Designing a nanobody against an ESAT-6-like protein

The target is an ESAT-6-like protein from Allokutzneria, or possibly one domain of it: MTQYEVNAEAMGKASVDVARVRDQLVGQLNSLRGQLEPLQGQWKGEASKAFQTLMRSWGEQTLKLNNALGVISDQLGQSGKSYIRREQQATEGMSSIRAGLEGL

The starting binder is a nanobody of 123 residues: QVQLQESGGGLVQAGDSLRLSCAASGRDFGLLNFGWFRQAPGKEREFVAASGTKTHYADSVKGRFTISRNNAKNTVYLQMNSLKPEDTAVYYCVARPVLNFGPPDDPDEYDYWGQGTQVTVSS

Modelled complex:
């Protein structure tokens, strides 16, 4: 396996691994929500309001993180394909140049 | 970031059933809780249904309407049975992050709103 094929394979694996981490994050946050949501009807006062404000801010940040992980996963997948495609084009280009020179 | 597109509205007769759909764009579907509000002409927005750990319904629709979701299709549904003329309104799909624990029936607790779909129930 050439160095270029090893690099492209590693990018593909990293893409899948990032997607799996993202799915695990989503699952853990929904589990956390399920554990915390019942407190809404039973907990009142300034501490409860501060907690809700913090959780609202955290919720917004988790949407940003989830999107970033998705973008990273997609970019790693595309970079792996581009890496292979660029190497194949360079190899084909050199073969074409060689064939043209030999025909002279 | 999150975009919501409702569909399935229309003109129906009293007693009919109708299912509204809400397609959610983006990667965030699994991190959102969804709901439905409606607004009749000249009235304030009225809570209809919300999903979460527990499902909540307005008293006026309880037993007739069902909220559900299909995570594989990134789609939320409102099944409306036994429709009445007073159900006539524009229906809005709404969403908020799953860690927002505010009242599910408060429209100010929802960050994302669709454009709405008209439901008209004739007598």
């Amino acid at each position: 396996m050439t160095q270029y094929e090893v690099n492209a394979e590693a990018m593909g694996k990293a893409s899948v691994d990032v997607a799996r981490v993202r799915d695990q994050l989503v699952g853990q946050l929904n589990s956390l929500r399920g554990q915390l949501e019942p407190l809404q009807g039973q907990w009142k006062g300034e501490a409860s309001k501060a907690f809700q404000t913090l959780m609202r801010s955290w919720g917004e940040q988790t949407l940003k993180l989830n999107n970033a992980l998705g973008v990273i996963s997609d970019q790693l997948g595309q970079s792996g394909k581009s890496y292979i495609r660029r190497e194949q084009q360079a190899t084909e280009g050199m073969s074409s140049i060689r064939a043209g020179l030999e025909g002279l | 970031q999150v975009q919501l597109q409702e569909s399935g509205g229309g003109l129906v007769q009293a007693g009919d059933s109708l299912r509204l759909s809400c397609a959610a764009s983006g990667r965030d579907f699994g991190l959102l809780n969804f709901g439905w509000f409606r607004q009749a002409p000249g009235k304030e927005r009225e809570f209809v249904a919300a999903s979460g750990t527990k499902t909540h319904y307005a008293d006026s629709v309880k037993g007739r309407f069902t909220i559900s979701r299909n995570n594989a299709k990134n789609t939320v549904y409102l099944q409306m049975n036994s429709l009445k003329p007073e159900d006539t309104a524009v229906y809005y799909c709404v969403a908020r992050p799953v860690l927002n624990f505010g009242p599910p029936d408060d429209p100010d607790e929802y960050d994302y709103w669709g454009q709405g779909t008209q439901v008209t129930v004739s007598s």

The site is mostly helical, stretching from the target's Arg22 to Asp74, with nonpolar side chains lying among charged and polar ones. The nanobody meets it with its three binding loops, CDR1, CDR2 and CDR3. Residues are numbered sequentially along each chain, not by an antibody scheme. All structures and outcomes here are predictions from a structural model, and none has been verified by measurement. Each trial makes one mutation in the working design, the best binder so far, and is compared with it.

1. Val98 in the binder's CDR3 only grazes the target's Asn30 and Arg33. Does predicted binding drop with Val98Ile? No, it climbs, and the mutation joins the working design. Ile98 rests against both residues and also reaches the target's Leu29. Its extra carbon probably fills space that valine leaves open.

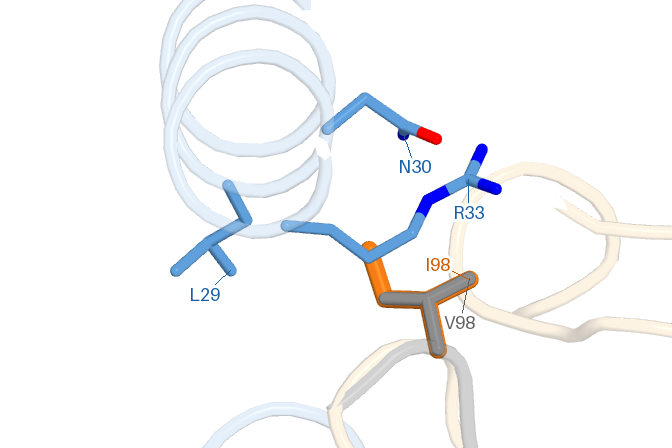
Val98Ile beside the target's Leu29, Asn30 and Arg33, with the old side chain gray, the new one orange and target residues blue. Throughout, dashed lines are the polar contacts of just the one model drawn; the text goes by what most predictions agree on, which may be fewer bonds.

2. The binder's Pro107, in CDR3, has no lasting contact with the target. Could Pro107Trp boost affinity? No, predicted binding stays about level, so proline remains. Tryptophan finds no stable partner either, and a large nonpolar ring presumably adds little when it has nothing to lie against.

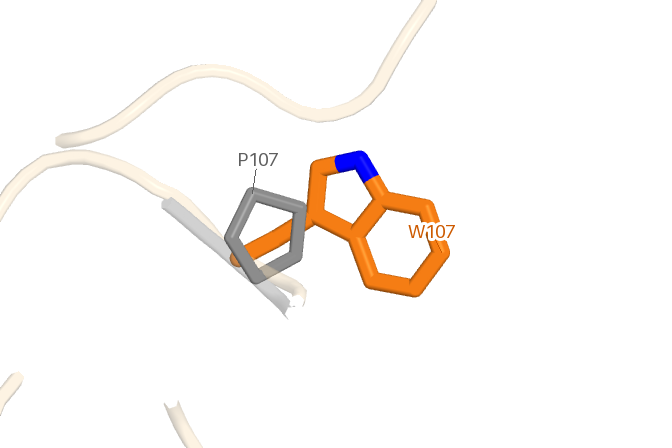
Pro107Trp, with no target residue near enough to be drawn.

3. Gly52 in the binder's CDR2 makes a backbone hydrogen bond to the target's Arg33. Does Gly52Tyr compromise binding? No, it is a predicted improvement and is carried forward. Tyr52 gives up that bond and merely brushes the target's Arg33 and Glu37, but the binder's Ile98 and Asn100 gain backbone hydrogen bonds to Arg33. The benefit may therefore be indirect, with CDR3 settling better around that arginine. It comes even though the binder's Thr53 and Phe101 lose some contacts and its Arg96 moves near the like-charged Arg33.

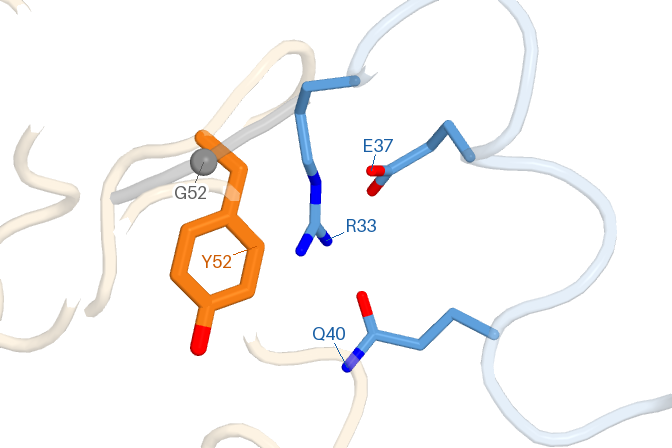
Gly52Tyr with the target's Arg33, Glu37 and Gln40.

4. The binder's Arg27, in CDR1, forms a salt bridge with the target's Asp74, lies along Asn67, Gly70 and Val71, and makes backbone hydrogen bonds to Arg22 and Asn66. What does Arg27Thr do to binding? It impairs predicted binding severely, and arginine stays. Thr27 touches the target's Leu63 and hydrogen-bonds to Asn67, but the salt bridge is gone, and the binder's Asp28 loses its hold on Leu63 and Asn66. Arginine's length and charge seem to anchor this end of the interface.

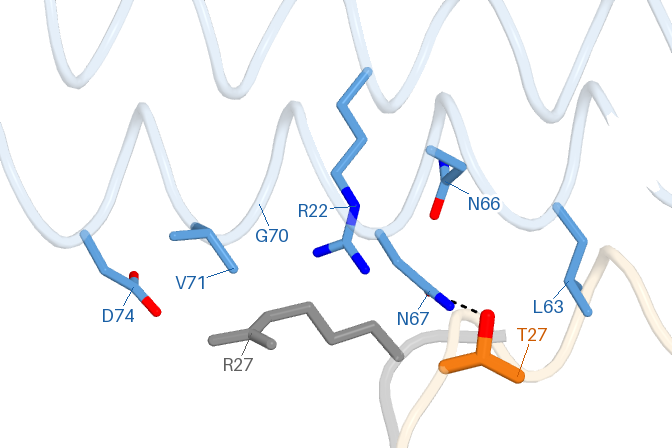
Arg27Thr with target residues including Asn66, Asn67, Gly70, Val71 and Asp74.

5. Gly102 in the binder's CDR3 hydrogen-bonds through its backbone to the target's Gln40. Is binding lost with Gly102Ser? No, it is roughly preserved in the model, though with no clear gain the working design keeps glycine. Ser102 makes the same bond and adds no other contact, which suggests that a small side chain is tolerated here but has little to do.

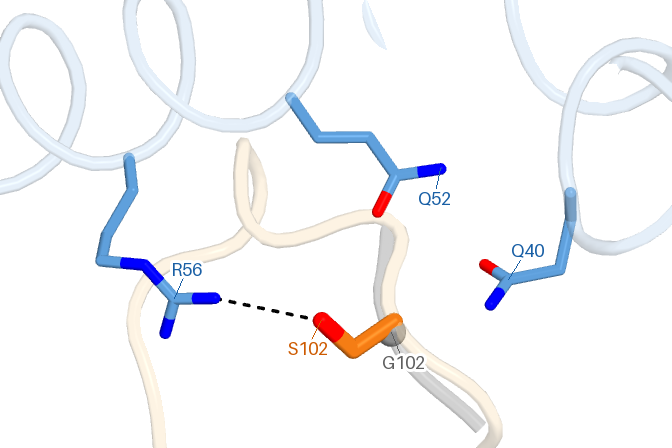
Gly102Ser with the target's Gln40, Gln52 and Arg56.

6. The binder's Leu99, in CDR3, sits against the target's Trp58 and Gly59. With Leu99Val, does binding fall? No, it is predicted to rise, and valine is adopted. Val99 keeps Trp58 and trades Gly59 for the target's Leu29 and Met55. The binder's Phe101 leaves Arg33 and picks up Leu39 and Trp43, while its Lys54 comes to rest on Glu37. The shorter side chain may let the loop seat more snugly on the nonpolar surface.

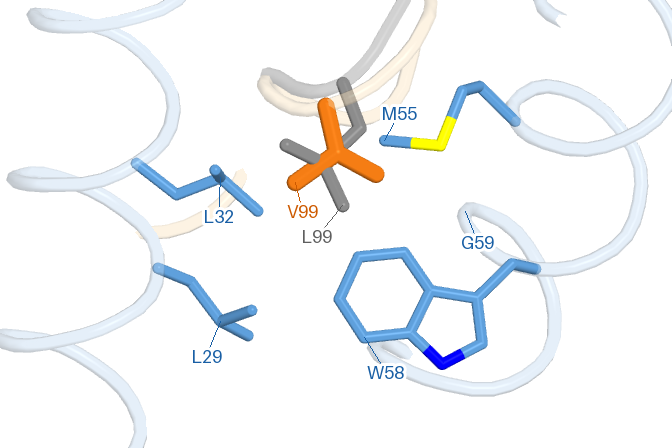
Leu99Val with the target's Leu29, Leu32, Met55, Trp58 and Gly59.

7. Asp108 in the binder's CDR3 has a backbone hydrogen bond to the target's Arg56. Could Asp108Tyr strengthen binding? No, it is expected to reduce it, and the mutation is set aside. Tyr108 retains the bond, while CDR2 contacts with the target's Glu37 are reshuffled. The contacts offer no clear explanation, although removing a negative charge near Arg56 may contribute.

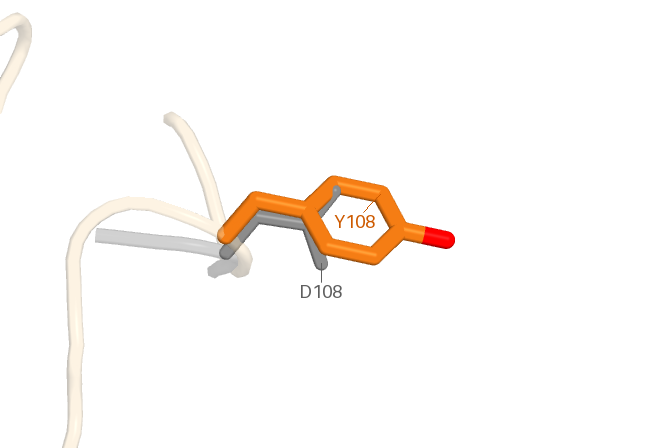
Asp108Tyr, with no target residue close enough to appear.

8. The binder's Leu32, in CDR1, leans on the target's Leu63. Does Leu32Val compromise binding relative to the working design? Yes, the predicted binding is weaker, so leucine stays. Val32 still meets Leu63, and contacts shift in both other loops, with the binder's Thr53 and Lys54 no longer resting against the target's Glu37. Valine may be too short to hold the same fit, even with the same partner.

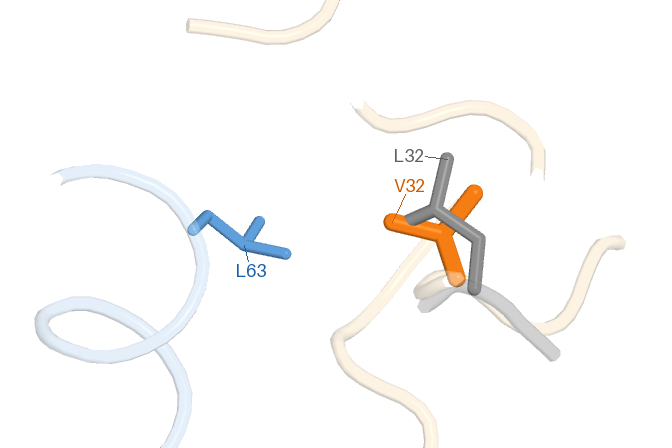
Leu32Val with the target's Leu63.

9. The binder's Ile98 nestles against the target's Leu29, Asn30 and Arg33, with a backbone hydrogen bond to Arg33. How does Ile98Tyr affect binding? It greatly impairs predicted binding and is not kept. Tyr98 holds these contacts and even adds a hydrogen bond to the backbone of Asn30. Elsewhere, however, the binder's Leu31 parts from Leu29, its Arg27 loses the bond to Arg22, and its Tyr112 loses one to Glu60. The ring is probably too bulky, displacing other parts of the interface.

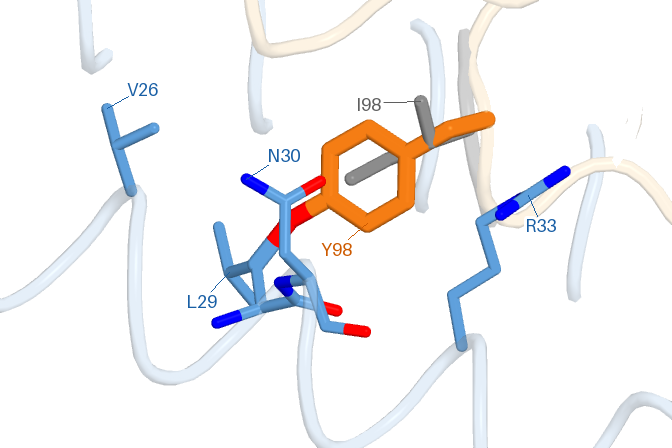
Ile98Tyr with the target's Val26, Leu29, Asn30 and Arg33.

10. Tyr112, at the end of the binder's CDR3, hydrogen-bonds to the target's Glu60 and lies against Leu63. Is binding lost with Tyr112Gln? Yes, it declines in the model, and tyrosine is retained. Gln112 makes no consistent contact with the target. Glutamine can form hydrogen bonds too, but it apparently cannot replace a ring that covers a leucine while holding a hydroxyl out to a glutamate.

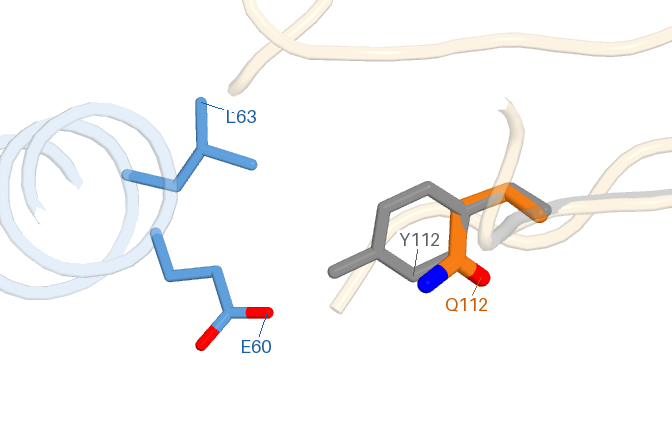
Tyr112Gln with the target's Glu60 and Leu63.

11. The binder's Ile98 touches the target's Leu29 and Asn30 as well as the positively charged Arg33. Does binding drop with Ile98Glu? Yes, the predicted drop is large, and isoleucine stays. The model cannot place this variant on the target with confidence, so its contacts are unknown. A plausible reason is that burying a charge beside Leu29 costs more than any attraction to Arg33 repays.

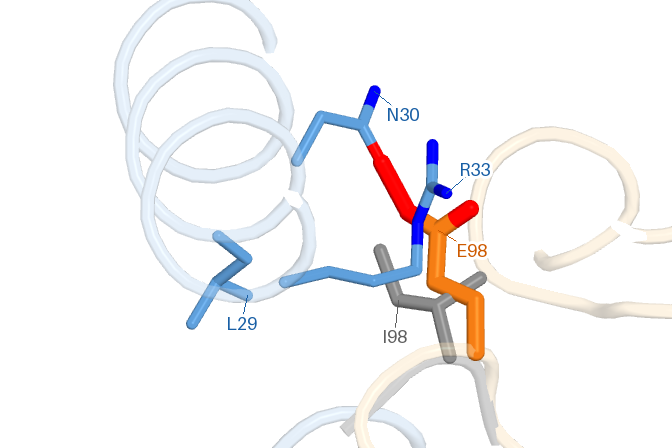
Ile98Glu with the target's Leu29, Asn30 and Arg33.

12. Asp28 in the binder's CDR1 touches the target's Leu63 and hydrogen-bonds to Asn66. Could Asp28Trp raise affinity? No, affinity is expected to fall, and aspartate remains. Trp28 lies against the target's Leu63 and Asn67 and bonds to the backbone of Leu63, but the link to Asn66 disappears. The added surface seems a poor exchange for a small, well-placed polar group.

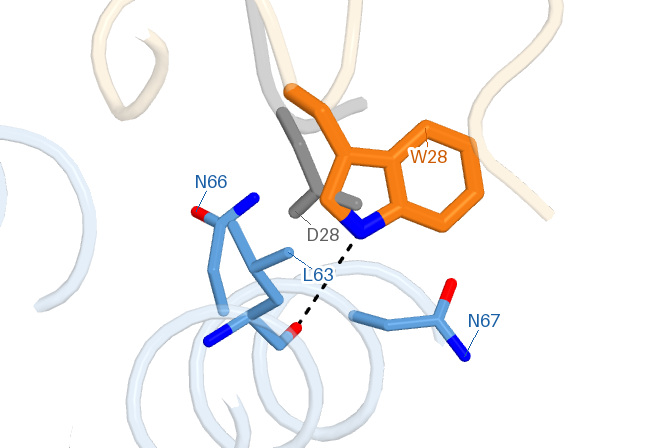
Asp28Trp with the target's Leu63, Asn66 and Asn67.

13. The binder's Lys54, in CDR2, rests on the target's Glu37 and makes a backbone hydrogen bond to it. Does Lys54Tyr compromise binding? Yes, it weakens predicted binding and is not adopted. Tyr54 hardly reaches Glu37. The binder's Thr53 gains hydrogen bonds to that glutamate, but its Ile98 loses the backbone bond to Arg33. A flexible, positive side chain probably suits this acidic spot better than a neutral ring.

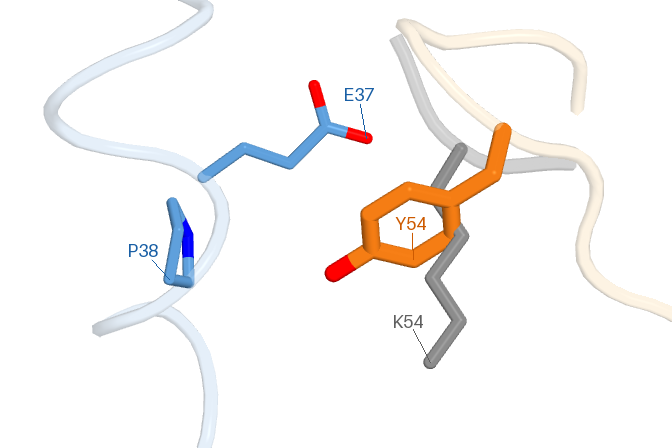
Lys54Tyr with the target's Glu37 and Pro38.

14. Pro97 in the binder's CDR3 lies against the target's Gly59 and Leu63. What happens to binding with Pro97Asn? It is predicted to suffer badly, so proline stays. Asn97 keeps both contacts and adds hydrogen bonds to the target's Thr62 and the backbone of Gly59, while the binder's Gly30 loses its bond to Asn30 and its Lys54 slips off Glu37. Proline's rigid, nonpolar ring may set the loop's shape in a way that extra hydrogen bonds cannot make up for.

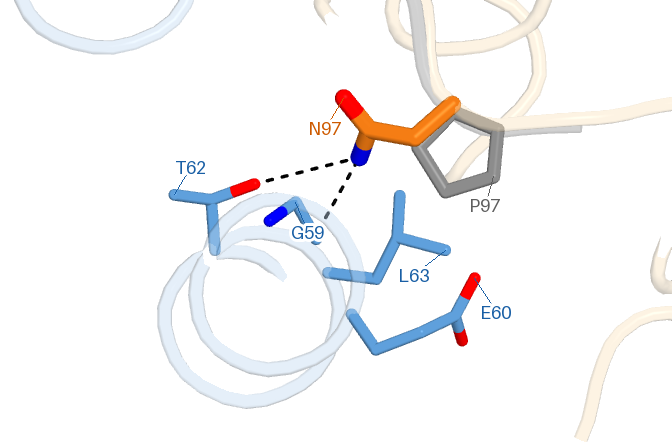
Pro97Asn with the target's Gly59, Glu60, Thr62 and Leu63.

15. The binder's Val99 sits among the target's Leu29, Met55 and Trp58. Is binding lost with Val99Arg? Yes, predicted binding declines steeply, and valine is kept. No reliable bound arrangement emerges for this variant. A long, charged side chain is probably hard to accommodate in a nonpolar spot where even leucine fares less well than valine.

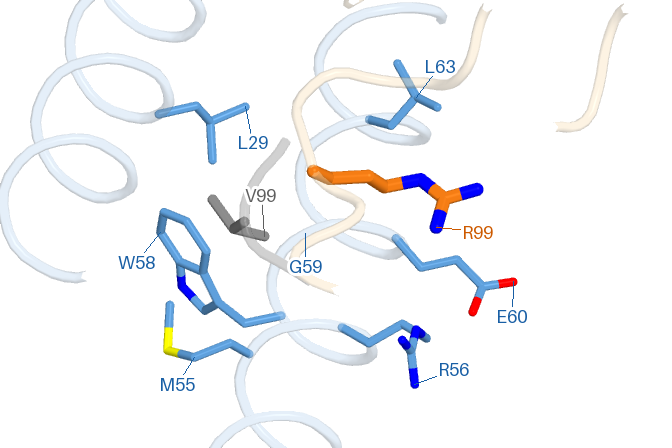
Val99Arg with target residues including Leu29, Met55, Trp58 and Gly59.

16. The binder's Leu32 has the target's Leu63 as its partner. With Leu32Tyr, does binding fall? Yes, it falls sharply in the model, and leucine remains. Tyr32 still touches Leu63, but CDR1 rearranges. The binder's Arg27 loses its backbone bonds to Arg22 and Asn66, and its Asp28 leaves Leu63 and forms a salt bridge with Arg22. Since valine also does worse, the position appears to need leucine's particular size and shape.

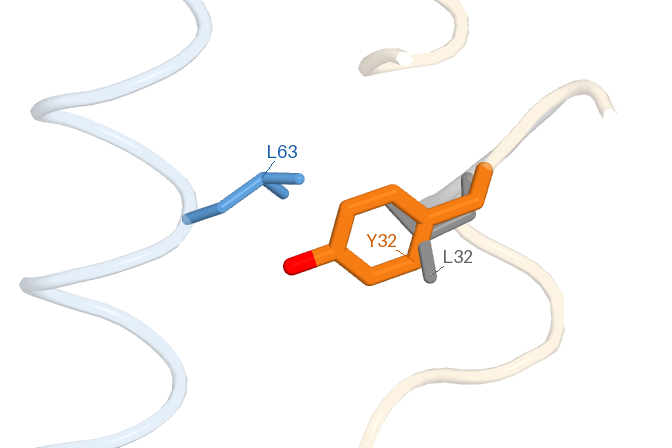
Leu32Tyr with the target's Leu63.

17. The binder's Gly102 contacts the target only through its backbone bond to Gln40. Could Gly102Arg boost affinity? No, it is predicted to reduce affinity a great deal, and glycine stays. Arg102 keeps the bond and reaches the target's Gln52, while CDR2 shifts on Glu37. Serine is tolerated here, so the trouble may be arginine's bulk, or its positive charge near the target's Lys49 and Arg56.

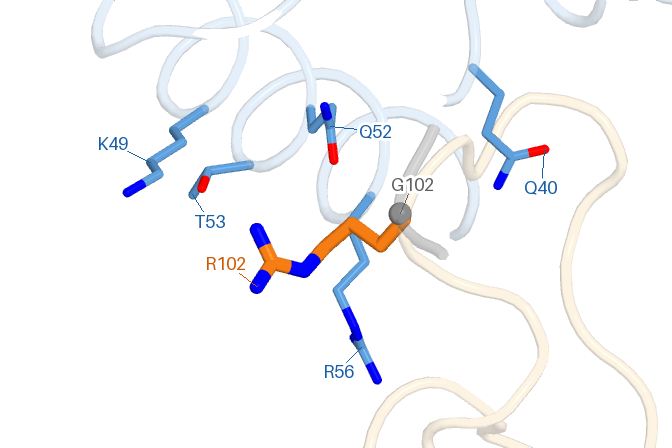
Gly102Arg with target residues including Gln40, Lys49, Gln52 and Arg56.

The best design overall combines Val98Ile, Gly52Tyr and Leu99Val. It is predicted to bind far better than the starting nanobody, and its interface is modelled with confidence: QVQLQESGGGLVQAGDSLRLSCAASGRDFGLLNFGWFRQAPGKEREFVAASYTKTHYADSVKGRFTISRNNAKNTVYLQMNSLKPEDTAVYYCVARPIVNFGPPDDPDEYDYWGQGTQVTVSS

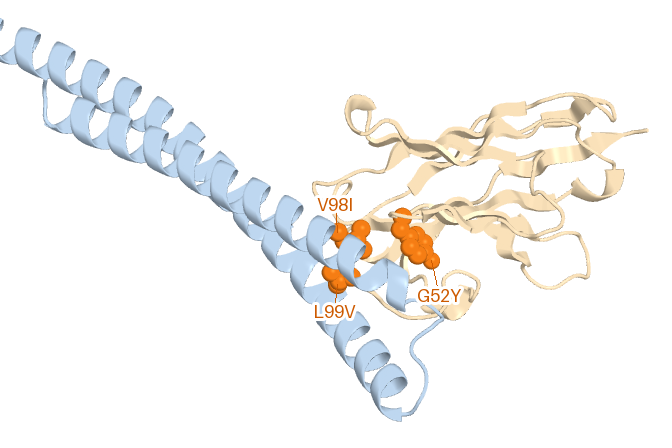
The whole final complex, with the target pale blue, the binder pale orange and the side chains that differ from the start as orange spheres.

What, then, does this target want from a binder? At the center, the predictions favor compact, nonpolar side chains in CDR3: proline at 97 against the target's Gly59 and Leu63, isoleucine at 98 against Leu29, Asn30 and Arg33, and valine at 99 against Leu29, Met55 and Trp58. The binder's Phe101, which no trial changes, extends this contact to a patch that includes Leu36, Leu39, Trp43 and Phe51. The target's Leu63 is covered by the binder's Leu31, Leu32 and Tyr112, with leucine preferred at 32 and tyrosine at 112.

Around this core, the predictions favor the binder's Arg27 for the target's Asp74, Asp28 for Asn66, and Lys54 for Glu37. They also favor keeping the binder's Asp108 near the target's Arg56, which forms salt bridges with the binder's Glu109 and Asp111. Tyrosine at binder position 52 seems to help indirectly, 102 is best kept small, and tryptophan at 107 brings no benefit.

The predictions weigh against glutamate at 98, arginine at 99 or 102, tyrosine at 32 or 98, and giving up Arg27 or Pro97. They also caution against judging a mutation by its own new hydrogen bonds, since Tyr98 and Asn97 both add bonds while the modelled binding as a whole becomes much weaker.